# Minibinder design against an Actinomycetes PIN domain-containing protein

The target is a PIN domain-containing protein from Actinomycetes.

Target sequence: MILLDSNALLWLVTGGSRLGPMARHALGGPGVPAYFSPVSVVELTIKKMLGKLDLMGPVSDAAGAAGLRELPLNGSQAEGIVSFPSLVRHDPFDRMLLAQARIEGMRLLTSDRVLLSAEPELTIDARA

Starting binder sequence: SVEEEAIKIAEKYAKELYKDLKKIKNLDFKLELDVAGGRIYIVLYINEKSDEKAKEEAKKVFRKYMKELQKVLDKFLKENGYNGLSLNPTIIVD

Computed backbone of the complex, before any changes:
Amino acid sequence: MILLDSNALLWLVTGGSRLGPMARHALGGPGVPAYFSPVSVVELTIKKMLGKLDLMGPVSDAAGAAGLRELPLNGSQAEGIVSFPSLVRHDPFDRMLLAQARIEGMRLLTSDRVLLSAEPELTIDARA
Amino acid sequence: SVEEEAIKIAEKYAKELYKDLKKIKNLDFKLELDVAGGRIYIVLYINEKSDEKAKEEAKKVFRKYMKELQKVLDKFLKENGYNGLSLNPTIIVD
């Protein structure tokens, strides 16, 4: 099971051309559900409000149309950031996504080099 | 096929759009077209460090082209009785 980070989600809902061939293969695998988080919906919605993203319609609708399932956020998942003390100063959206993936037994699809280096067993390179 | 012809129409618009975007001074951009799942994706990437007036002009030019392309595609698909293809334009500033 795969959870997309915010940037990977954006790449997928805009056609997926920036996703690497191994990432595209991992997302296309039969019986491998792919998920998006409300955390990414907030982050991308903020980008729309700032004029940095002009995406047609709600982010959650685009994610659903791309075949992704919503992974609800809860407090236990959010508290799970304590499992990554080396990331304490990293972007809180990315930290919450990584914690969600760990708690739910998923891998996080990301292009963030810090996350890939810090958690190689929990992450998949979106550019690979 | 009707789908293949619609894609060719979109490609023609993207090529002309690219030429007009190239005329904008102090603009660093990429323009990408992809087709998947019954959608034609056209994505304009604008480098955030580009001149502010150039970025705003690029958005304006992109929106104009996409509005015209939407009209042409809607007419073409309706005339051919095809409803399985839609246009998905996006601007990303990063």
């Amino acid at each position: 099971m795969i959870l997309l980070d915010s940037n990977a989600l954006l790449w997928l809902v805009t056609g997926g051309s920036r996703l690497g061939p191994m990432a595209r293969h991992a997302l296309g695998g039969p019986g491998v559900p792919a998920y998006f988080s409300p955390v990414s919906v907030v982050e991308l919605t903020i980008k729309k409000m700032l004029g940095k993203l002009d995406l047609m319609g709600p982010v959650s609708d685009a994610a659903g149309a791309a075949g992704l399932r919503e992974l609800p956020l809860n407090g236990s998942q959010a508290e799970g950031i304590v499992s990554f003390p080396s990331l304490v100063r990293h972007d809180p959206f990315d930290r919450m996504l990584l914690a969600q993936a760990r708690i739910e037994g998923m891998r996080l699809l990301t292009s963030d080099r810090v996350l890939l280096s810090a958690e190689p067993e929990l992450t998949i390179d979106a550019r690979a | 096929s009707v789908e293949e012809e619609a894609i060719k129409i979109a490609e023609k618009y993207a090529k002309e759009l690219y030429k007009d975007l190239k005329k904008i001074k102090n603009l660093d951009f990429k323009l990408e077209l992809d087709v998947a799942g019954g959608r034609i994706y056209i994505v304009l990437y604008i480098n955030e460090k580009s001149d502010e007036k150039a970025k705003e002009e690029a958005k304006k030019v992109f929106r104009k082209y996409m509005k015209e392309l939407q009209k042409v595609l809607d007419k073409f698909l309706k005339e051919n009785g095809y409803n399985g293809l839609s246009l998905n334009p996006t601007i990303i500033v990063d």

Every structure described here, and every rise, fall or lack of change in binding, is a computational estimate rather than a measurement.

## The target's Thr14 to Arg18 stretch and the binder's third strand

Round 1 makes the change Y41H in the binder's second strand, where Tyr41 rests against target Thr14 and Gly15. For Y41H, predicted binding to the target is higher, and this variant becomes the current lead. His41 touches the same residues, and binder Asn88 gains a hydrogen bond to the backbone of target Val13. The smaller ring may sit more comfortably where the target's helix gives way to a loop.

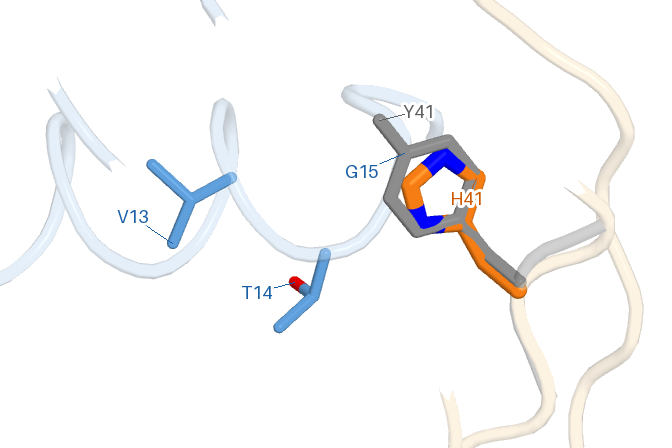
Y41H beside target Val13, Thr14 and Gly15, with the old side chain in gray, the new one in orange and target residues in blue. The close-ups each come from a single predicted structure, whose polar contacts are dashed; the description keeps to bonds found in a majority of the models.

Round 2 tries E32V in the first strand, replacing a glutamate that forms a salt bridge with target Arg18. Introducing E32V into the binder keeps its predicted affinity about level, and the current lead stays. Val32 only grazes target Ser17, and binder Tyr45 loses its hydrogen bond to target Arg18. Binder Asp94 now pairs with that arginine, which may offset the losses.

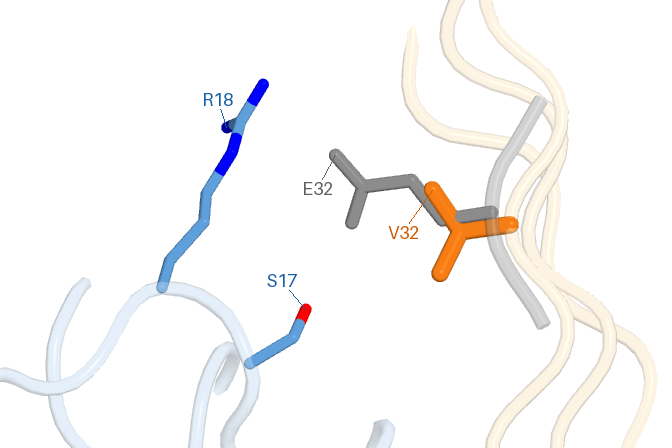
E32V with target Ser17 and Arg18.

Round 3 applies I92Q/V93G to the third strand. Binder Ile92 lies against target Leu10, while Val93 leans on target Lys52 and shares a backbone hydrogen bond with it. Computed binding after I92Q/V93G is greatly reduced, and neither change is kept. The binder can no longer be placed on the target with confidence. Glutamine puts a polar group in a hydrophobic spot and glycine tends to loosen strands, so either could be responsible.

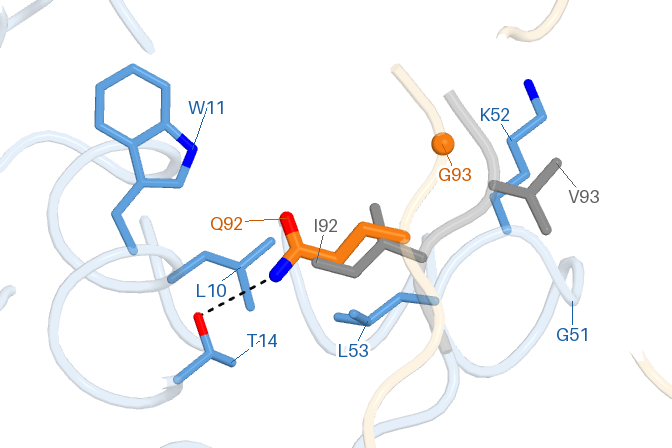
I92Q/V93G with target Leu10, Trp11, Thr14 and Gly51 to Leu53.

Round 4 combines E32F/E48R, replacing binder glutamates that pair with target Arg18 and Lys52, respectively. The variant shows much poorer predicted binding than the current lead. Phe32 lies against the arginine without balancing its charge, and Arg48 brings a positive charge close to the lysine. Lost attraction and added repulsion plausibly both contribute, and a new contact between binder Asp34 and target Gly15 does not make up for them.

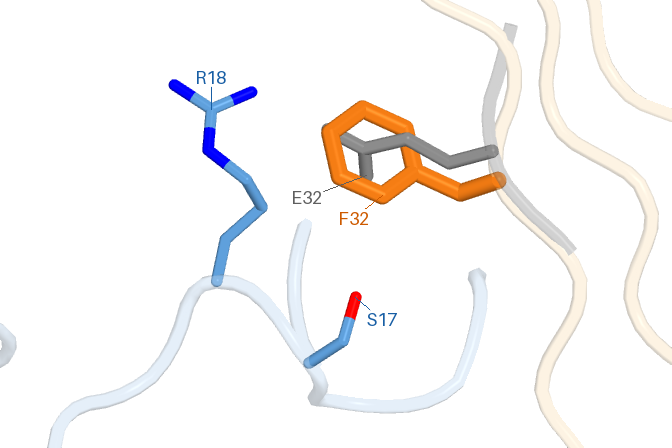
E32F, from E32F/E48R, with target Ser17 and Arg18.

## Around the target's Gly15

Round 5 tests H41Q/E48W. Binder His41 covers target Thr14 and Gly15, and Glu48 reaches from a binder loop to target Lys52. If the binder takes on both changes, its engagement with the target is expected to be impaired. Gln41 still touches Thr14 and hydrogen-bonds to the backbone of target Val13, but leaves Gly15, while Trp48 finds no lasting partner. Target Arg18 trades its polar links to binder Glu32 and Tyr45 for a salt bridge with Asp94, and binder Thr90 parts from target Leu55. The cost cannot be assigned to either change alone.

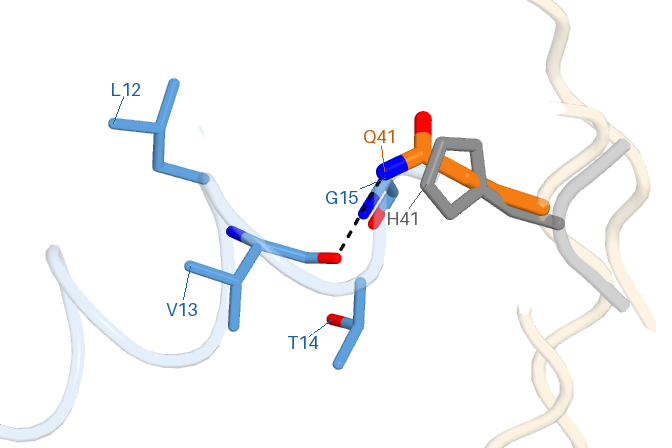
H41Q, from H41Q/E48W, with target Leu12 to Gly15.

Round 6 makes D34E/P89D. Binder Asp34, in the first strand, skims target Gly15 to Ser17, and Pro89, in the third, rests on target Met56. For D34E/P89D, modelled binding is lower than that of the current lead. Glu34 settles against target Gly15 and Ser17, but Asp89 leaves the methionine and only brushes target Asp54. Replacing a nonpolar contact with an acid near another acid may outweigh the closer fit at position 34.

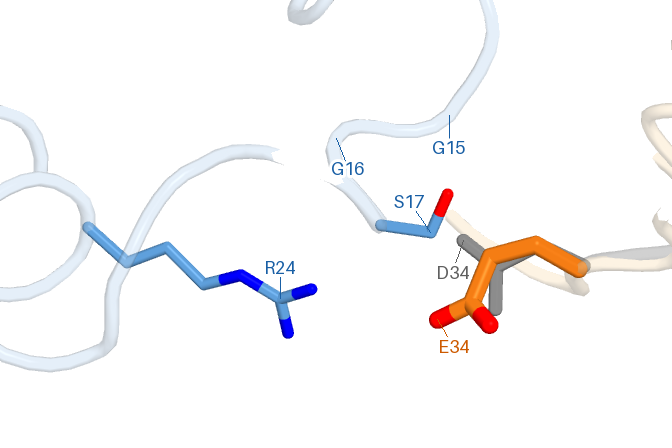
D34E, from D34E/P89D, with target Gly15, Gly16, Ser17 and Arg24.

Round 7 introduces H41T, exchanging the ring that lies over target Thr14 and Gly15 for a short, branched side chain. This sharply lowers the binder's predicted affinity, so His41 stays. Thr41 reaches Thr14 but not Gly15, which binder Asp34 now touches instead. Glycine leaves the target's backbone exposed, and threonine is probably a poor shape for covering it.

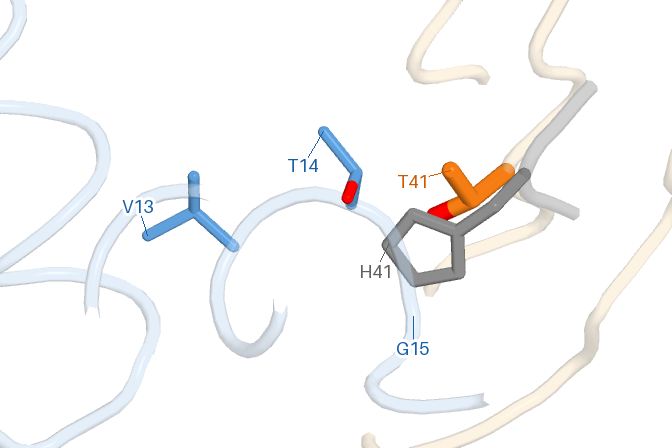
H41T with target Val13, Thr14 and Gly15.

Round 8 tries A36T at a first-strand alanine that also touches target Gly15. Predicted binding after A36T is essentially unchanged, and the current lead keeps its alanine. Thr36 makes the same contact, suggesting that there is room for a slightly larger side chain but little to gain from it.

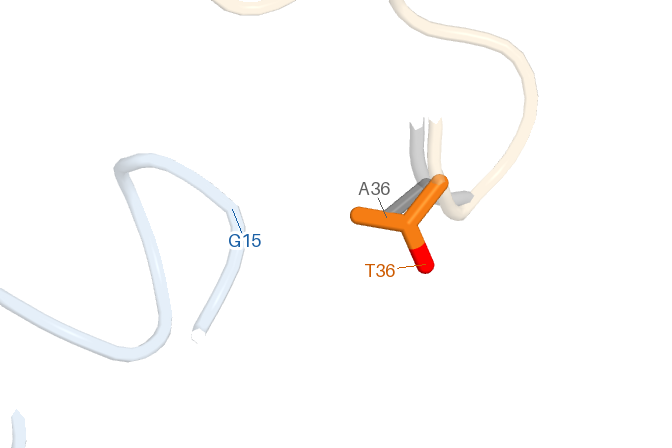
A36T with target Gly15.

## The target's charged side chains: Asp54, Arg18 and Lys52

Round 9 places R63Y in the binder's second helix, where Arg63 forms a salt bridge with target Asp54. The R63Y variant shows poorer computed binding and is set aside. Tyr63 lies against the aspartate and hydrogen-bonds to it, but a neutral hydroxyl apparently does not replace the attraction of an opposite charge.

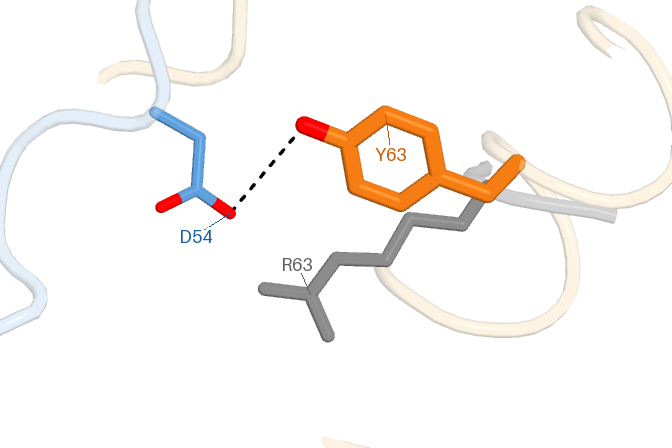
R63Y with target Asp54.

Round 10 makes E32Y, again replacing the glutamate paired with target Arg18. If the binder takes on E32Y, its engagement is predicted to be weaker than the current lead's. Tyr32 rests against the arginine, and the salt bridge is gone. Valine also gives up that bridge, so the difference may lie in the ring's bulk or in binder Asp94 not stepping in here.

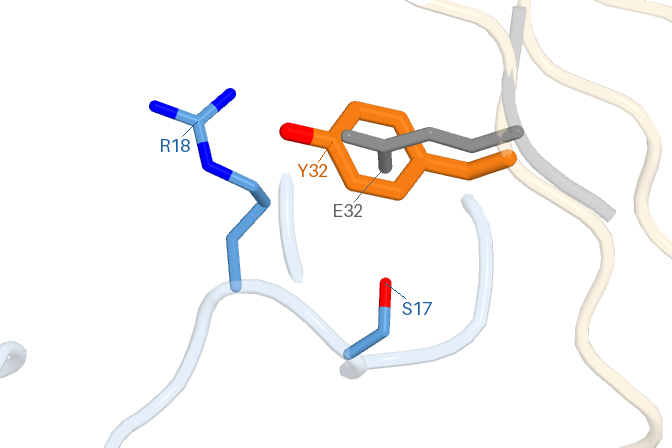
E32Y with target Ser17 and Arg18.

Round 11 combines Y45Q/E48Y. Binder Tyr45, in the second strand, lies along target Arg18 and hydrogen-bonds to it, while Glu48 pairs with target Lys52. For Y45Q/E48Y, predicted binding is lower, and the current lead stands. Gln45 keeps the hydrogen bond without the ring's broad contact, and Tyr48 makes no consistent contact with the target. The missing ring, the missing salt bridge or both could account for the drop.

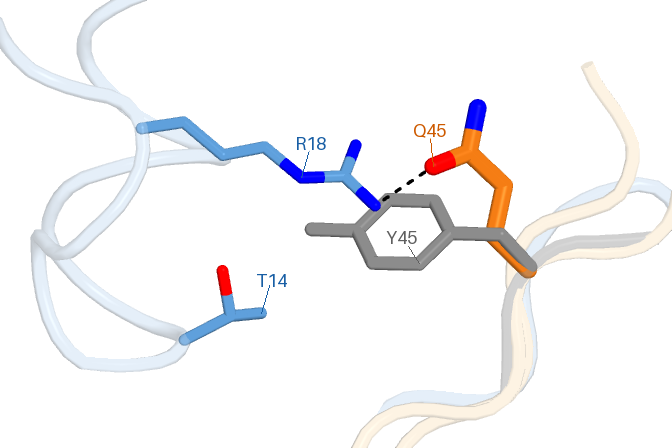
Y45Q, from Y45Q/E48Y, with target Thr14 and Arg18.

Round 12 tests V93D at the third-strand valine that leans on target Lys52 and bonds to its backbone. Introducing V93D lowers the binder's modelled affinity, so the valine stays. Asp93 preserves those contacts, but binder Glu48 loses its salt bridge to the lysine. The added acid may push the glutamate away, and aspartate is also generally less suited to a strand than valine.

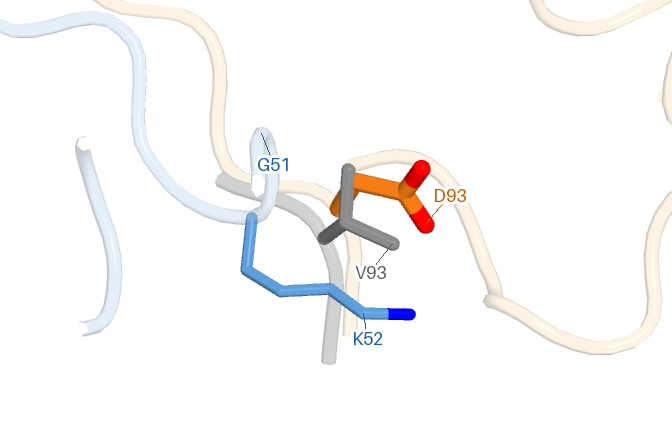
V93D with target Gly51 and Lys52.

## The binder's sheet facing target Val13 to Arg18

Round 13 tries H41N at the histidine covering target Thr14 and Gly15. Computed binding after H41N is about the same, and the current lead is retained. Asn41 touches both residues, which suggests that a small, flat amide can stand in for the ring.

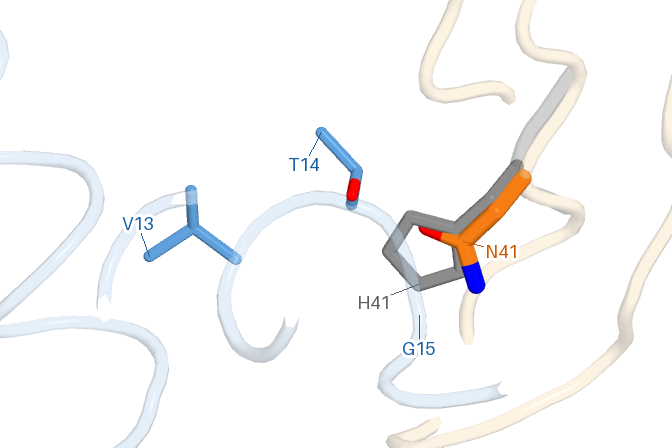
H41N with target Val13, Thr14 and Gly15.

Round 14 pairs A36K/H41F. Both original binder residues touch target Gly15, and His41 also meets target Thr14. The variant shows roughly unchanged predicted binding and is not carried forward. Phe41 keeps the histidine's contacts, while Lys36 scarcely reaches the glycine. Binder Asn88 loses its hydrogen bond to target Val13, so that bond seems dispensable here and may not be what separates histidine from tyrosine.

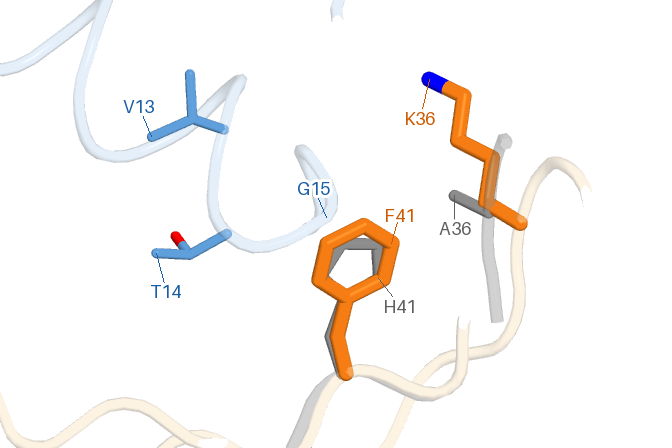
A36K/H41F with target Val13, Thr14 and Gly15.

Round 15 makes K30E/D34T in the first strand. Binder Lys30 holds a positive charge near target Arg18, and Asp34 has only glancing contact with target Gly15 to Ser17. If the binder takes on K30E/D34T, its engagement is expected to be enhanced, and this variant, which also carries Y41H, becomes the current lead. Glu30 forms a salt bridge with the arginine, and Thr34 sits against target Gly15. Turning repulsion into attraction and fitting the loop more closely could both help, though this round does not separate them.

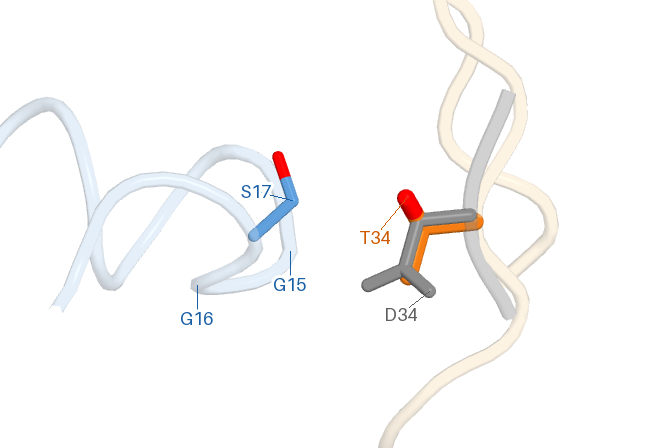
D34T, from K30E/D34T, with target Gly15, Gly16 and Ser17.

Round 16 tests Y45Q/L87M. Binder Tyr45 meets target Arg18 through close contact and a hydrogen bond, and Leu87, in the third strand, just reaches target Met56. For Y45Q/L87M, modelled binding is lower than that of the current lead. Met87 is as peripheral as the leucine. Gln45 retains only the hydrogen bond, and binder Glu32 loses its salt bridge to the arginine. Together with round 11, this points to a role for the tyrosine ring, although neither round isolates Y45Q.

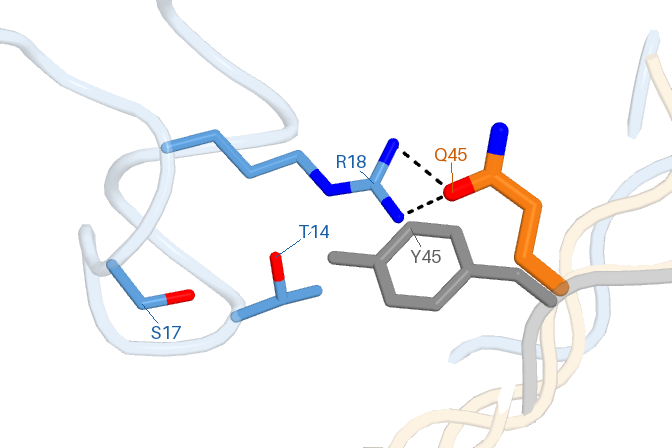
Y45Q, from Y45Q/L87M, with target Thr14, Ser17 and Arg18.

Round 17 repeats E32V on the current lead, where Glu32 hydrogen-bonds to target Ser17 and pairs with target Arg18. Introducing E32V leaves predicted affinity about where it is, and the glutamate stays. Val32 only brushes the serine, and binder Tyr45 loses its hydrogen bond to the arginine. Compensation may come from binder Asp94, which again pairs with that arginine, and from binder Val43, which now meets target Thr14.

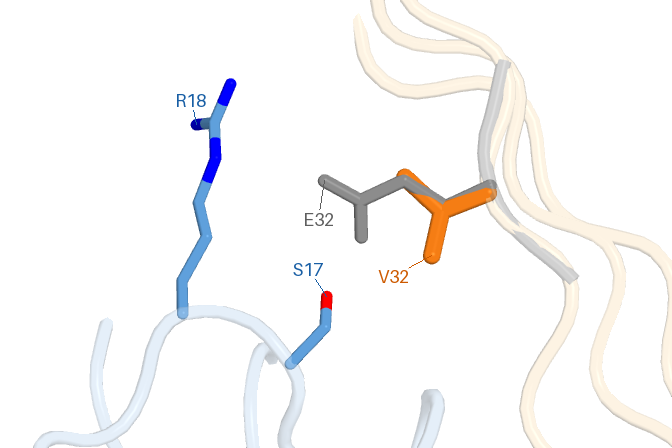
E32V with target Ser17 and Arg18.

Round 18 combines A36H/H41L. In the current lead, Ala36 has only slight contact with target Gly15, while His41 covers target Thr14 and Gly15. Predicted binding after A36H/H41L is reduced, and both changes are dropped. His36 has no stable partner, and Leu41 merely skims target Val13 to Gly15. Binder Thr34 leaves Gly15, and binder Glu32 and Tyr45 lose their polar links to target Arg18. The fit along this loop seems to loosen, despite new contacts from binder Val43 and Asp94.

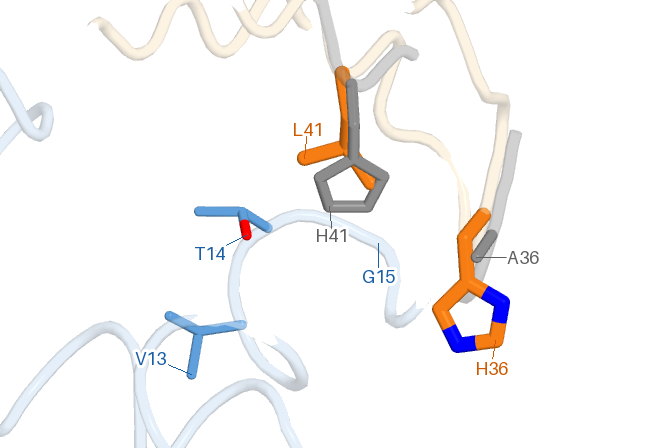
A36H/H41L with target Val13, Thr14 and Gly15.

Round 19 makes E30Q, neutralizing a binder glutamate that forms a salt bridge with target Arg18. The E30Q variant shows about the same computed binding, and the current lead keeps Glu30. Gln30 holds the arginine through a hydrogen bond. Any contribution of position 30 in round 15 may therefore owe more to removing the lysine than to adding a negative charge.

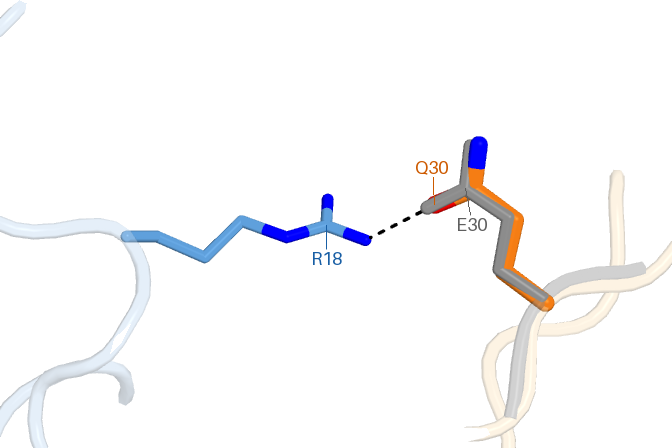
E30Q with target Arg18.

## The whole interface

The best design overall is the round 15 variant, which carries K30E/D34T/Y41H. It is predicted to bind far better than the starting binder, and its interface is modelled with confidence.

Final binder sequence: SVEEEAIKIAEKYAKELYKDLKKIKNLDFELELTVAGGRIHIVLYINEKSDEKAKEEAKKVFRKYMKELQKVLDKFLKENGYNGLSLNPTIIVD

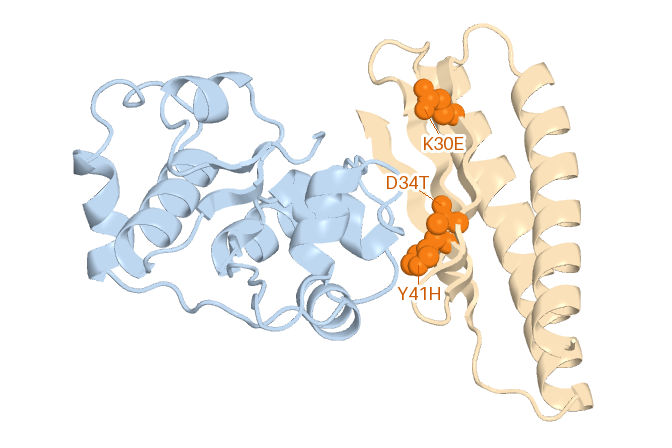
The final complex, with the target in pale blue, the binder in pale orange and the side chains that differ from the start as orange spheres.

The predictions favor a binder whose third strand pairs with the target's backbone, through Ile91 at target Asp54 and Val93 at target Lys52. Nonpolar side chains appear to suit this strand, with Ile92 against target Leu10 and Pro89 against target Met56, while Thr90 meets target Thr14 and Leu55. Nearby, they favor complementary charges: binder Arg63 for target Asp54 and, probably, binder Glu48 for target Lys52, although Glu48 is never changed alone.

Over target Thr14 and Gly15, the favored side chain at binder position 41 is compact, flat and able to touch both, as histidine and asparagine do. Phenylalanine is also tolerated alongside A36K. Around target Arg18, the predictions favor binder Tyr45 and either glutamate or glutamine at position 30, together with Thr34 against target Gly15. Binder position 32 accepts glutamate or valine.

The clearest things to avoid, on these predictions, are threonine at binder position 41, tyrosine at 32 or 63, and aspartate at 93. The combined changes also argue, less directly, against positive charges near target Arg18 or Lys52, against removing the ring of binder Tyr45, and against putting polar residues or glycine in place of the third strand's nonpolar contacts.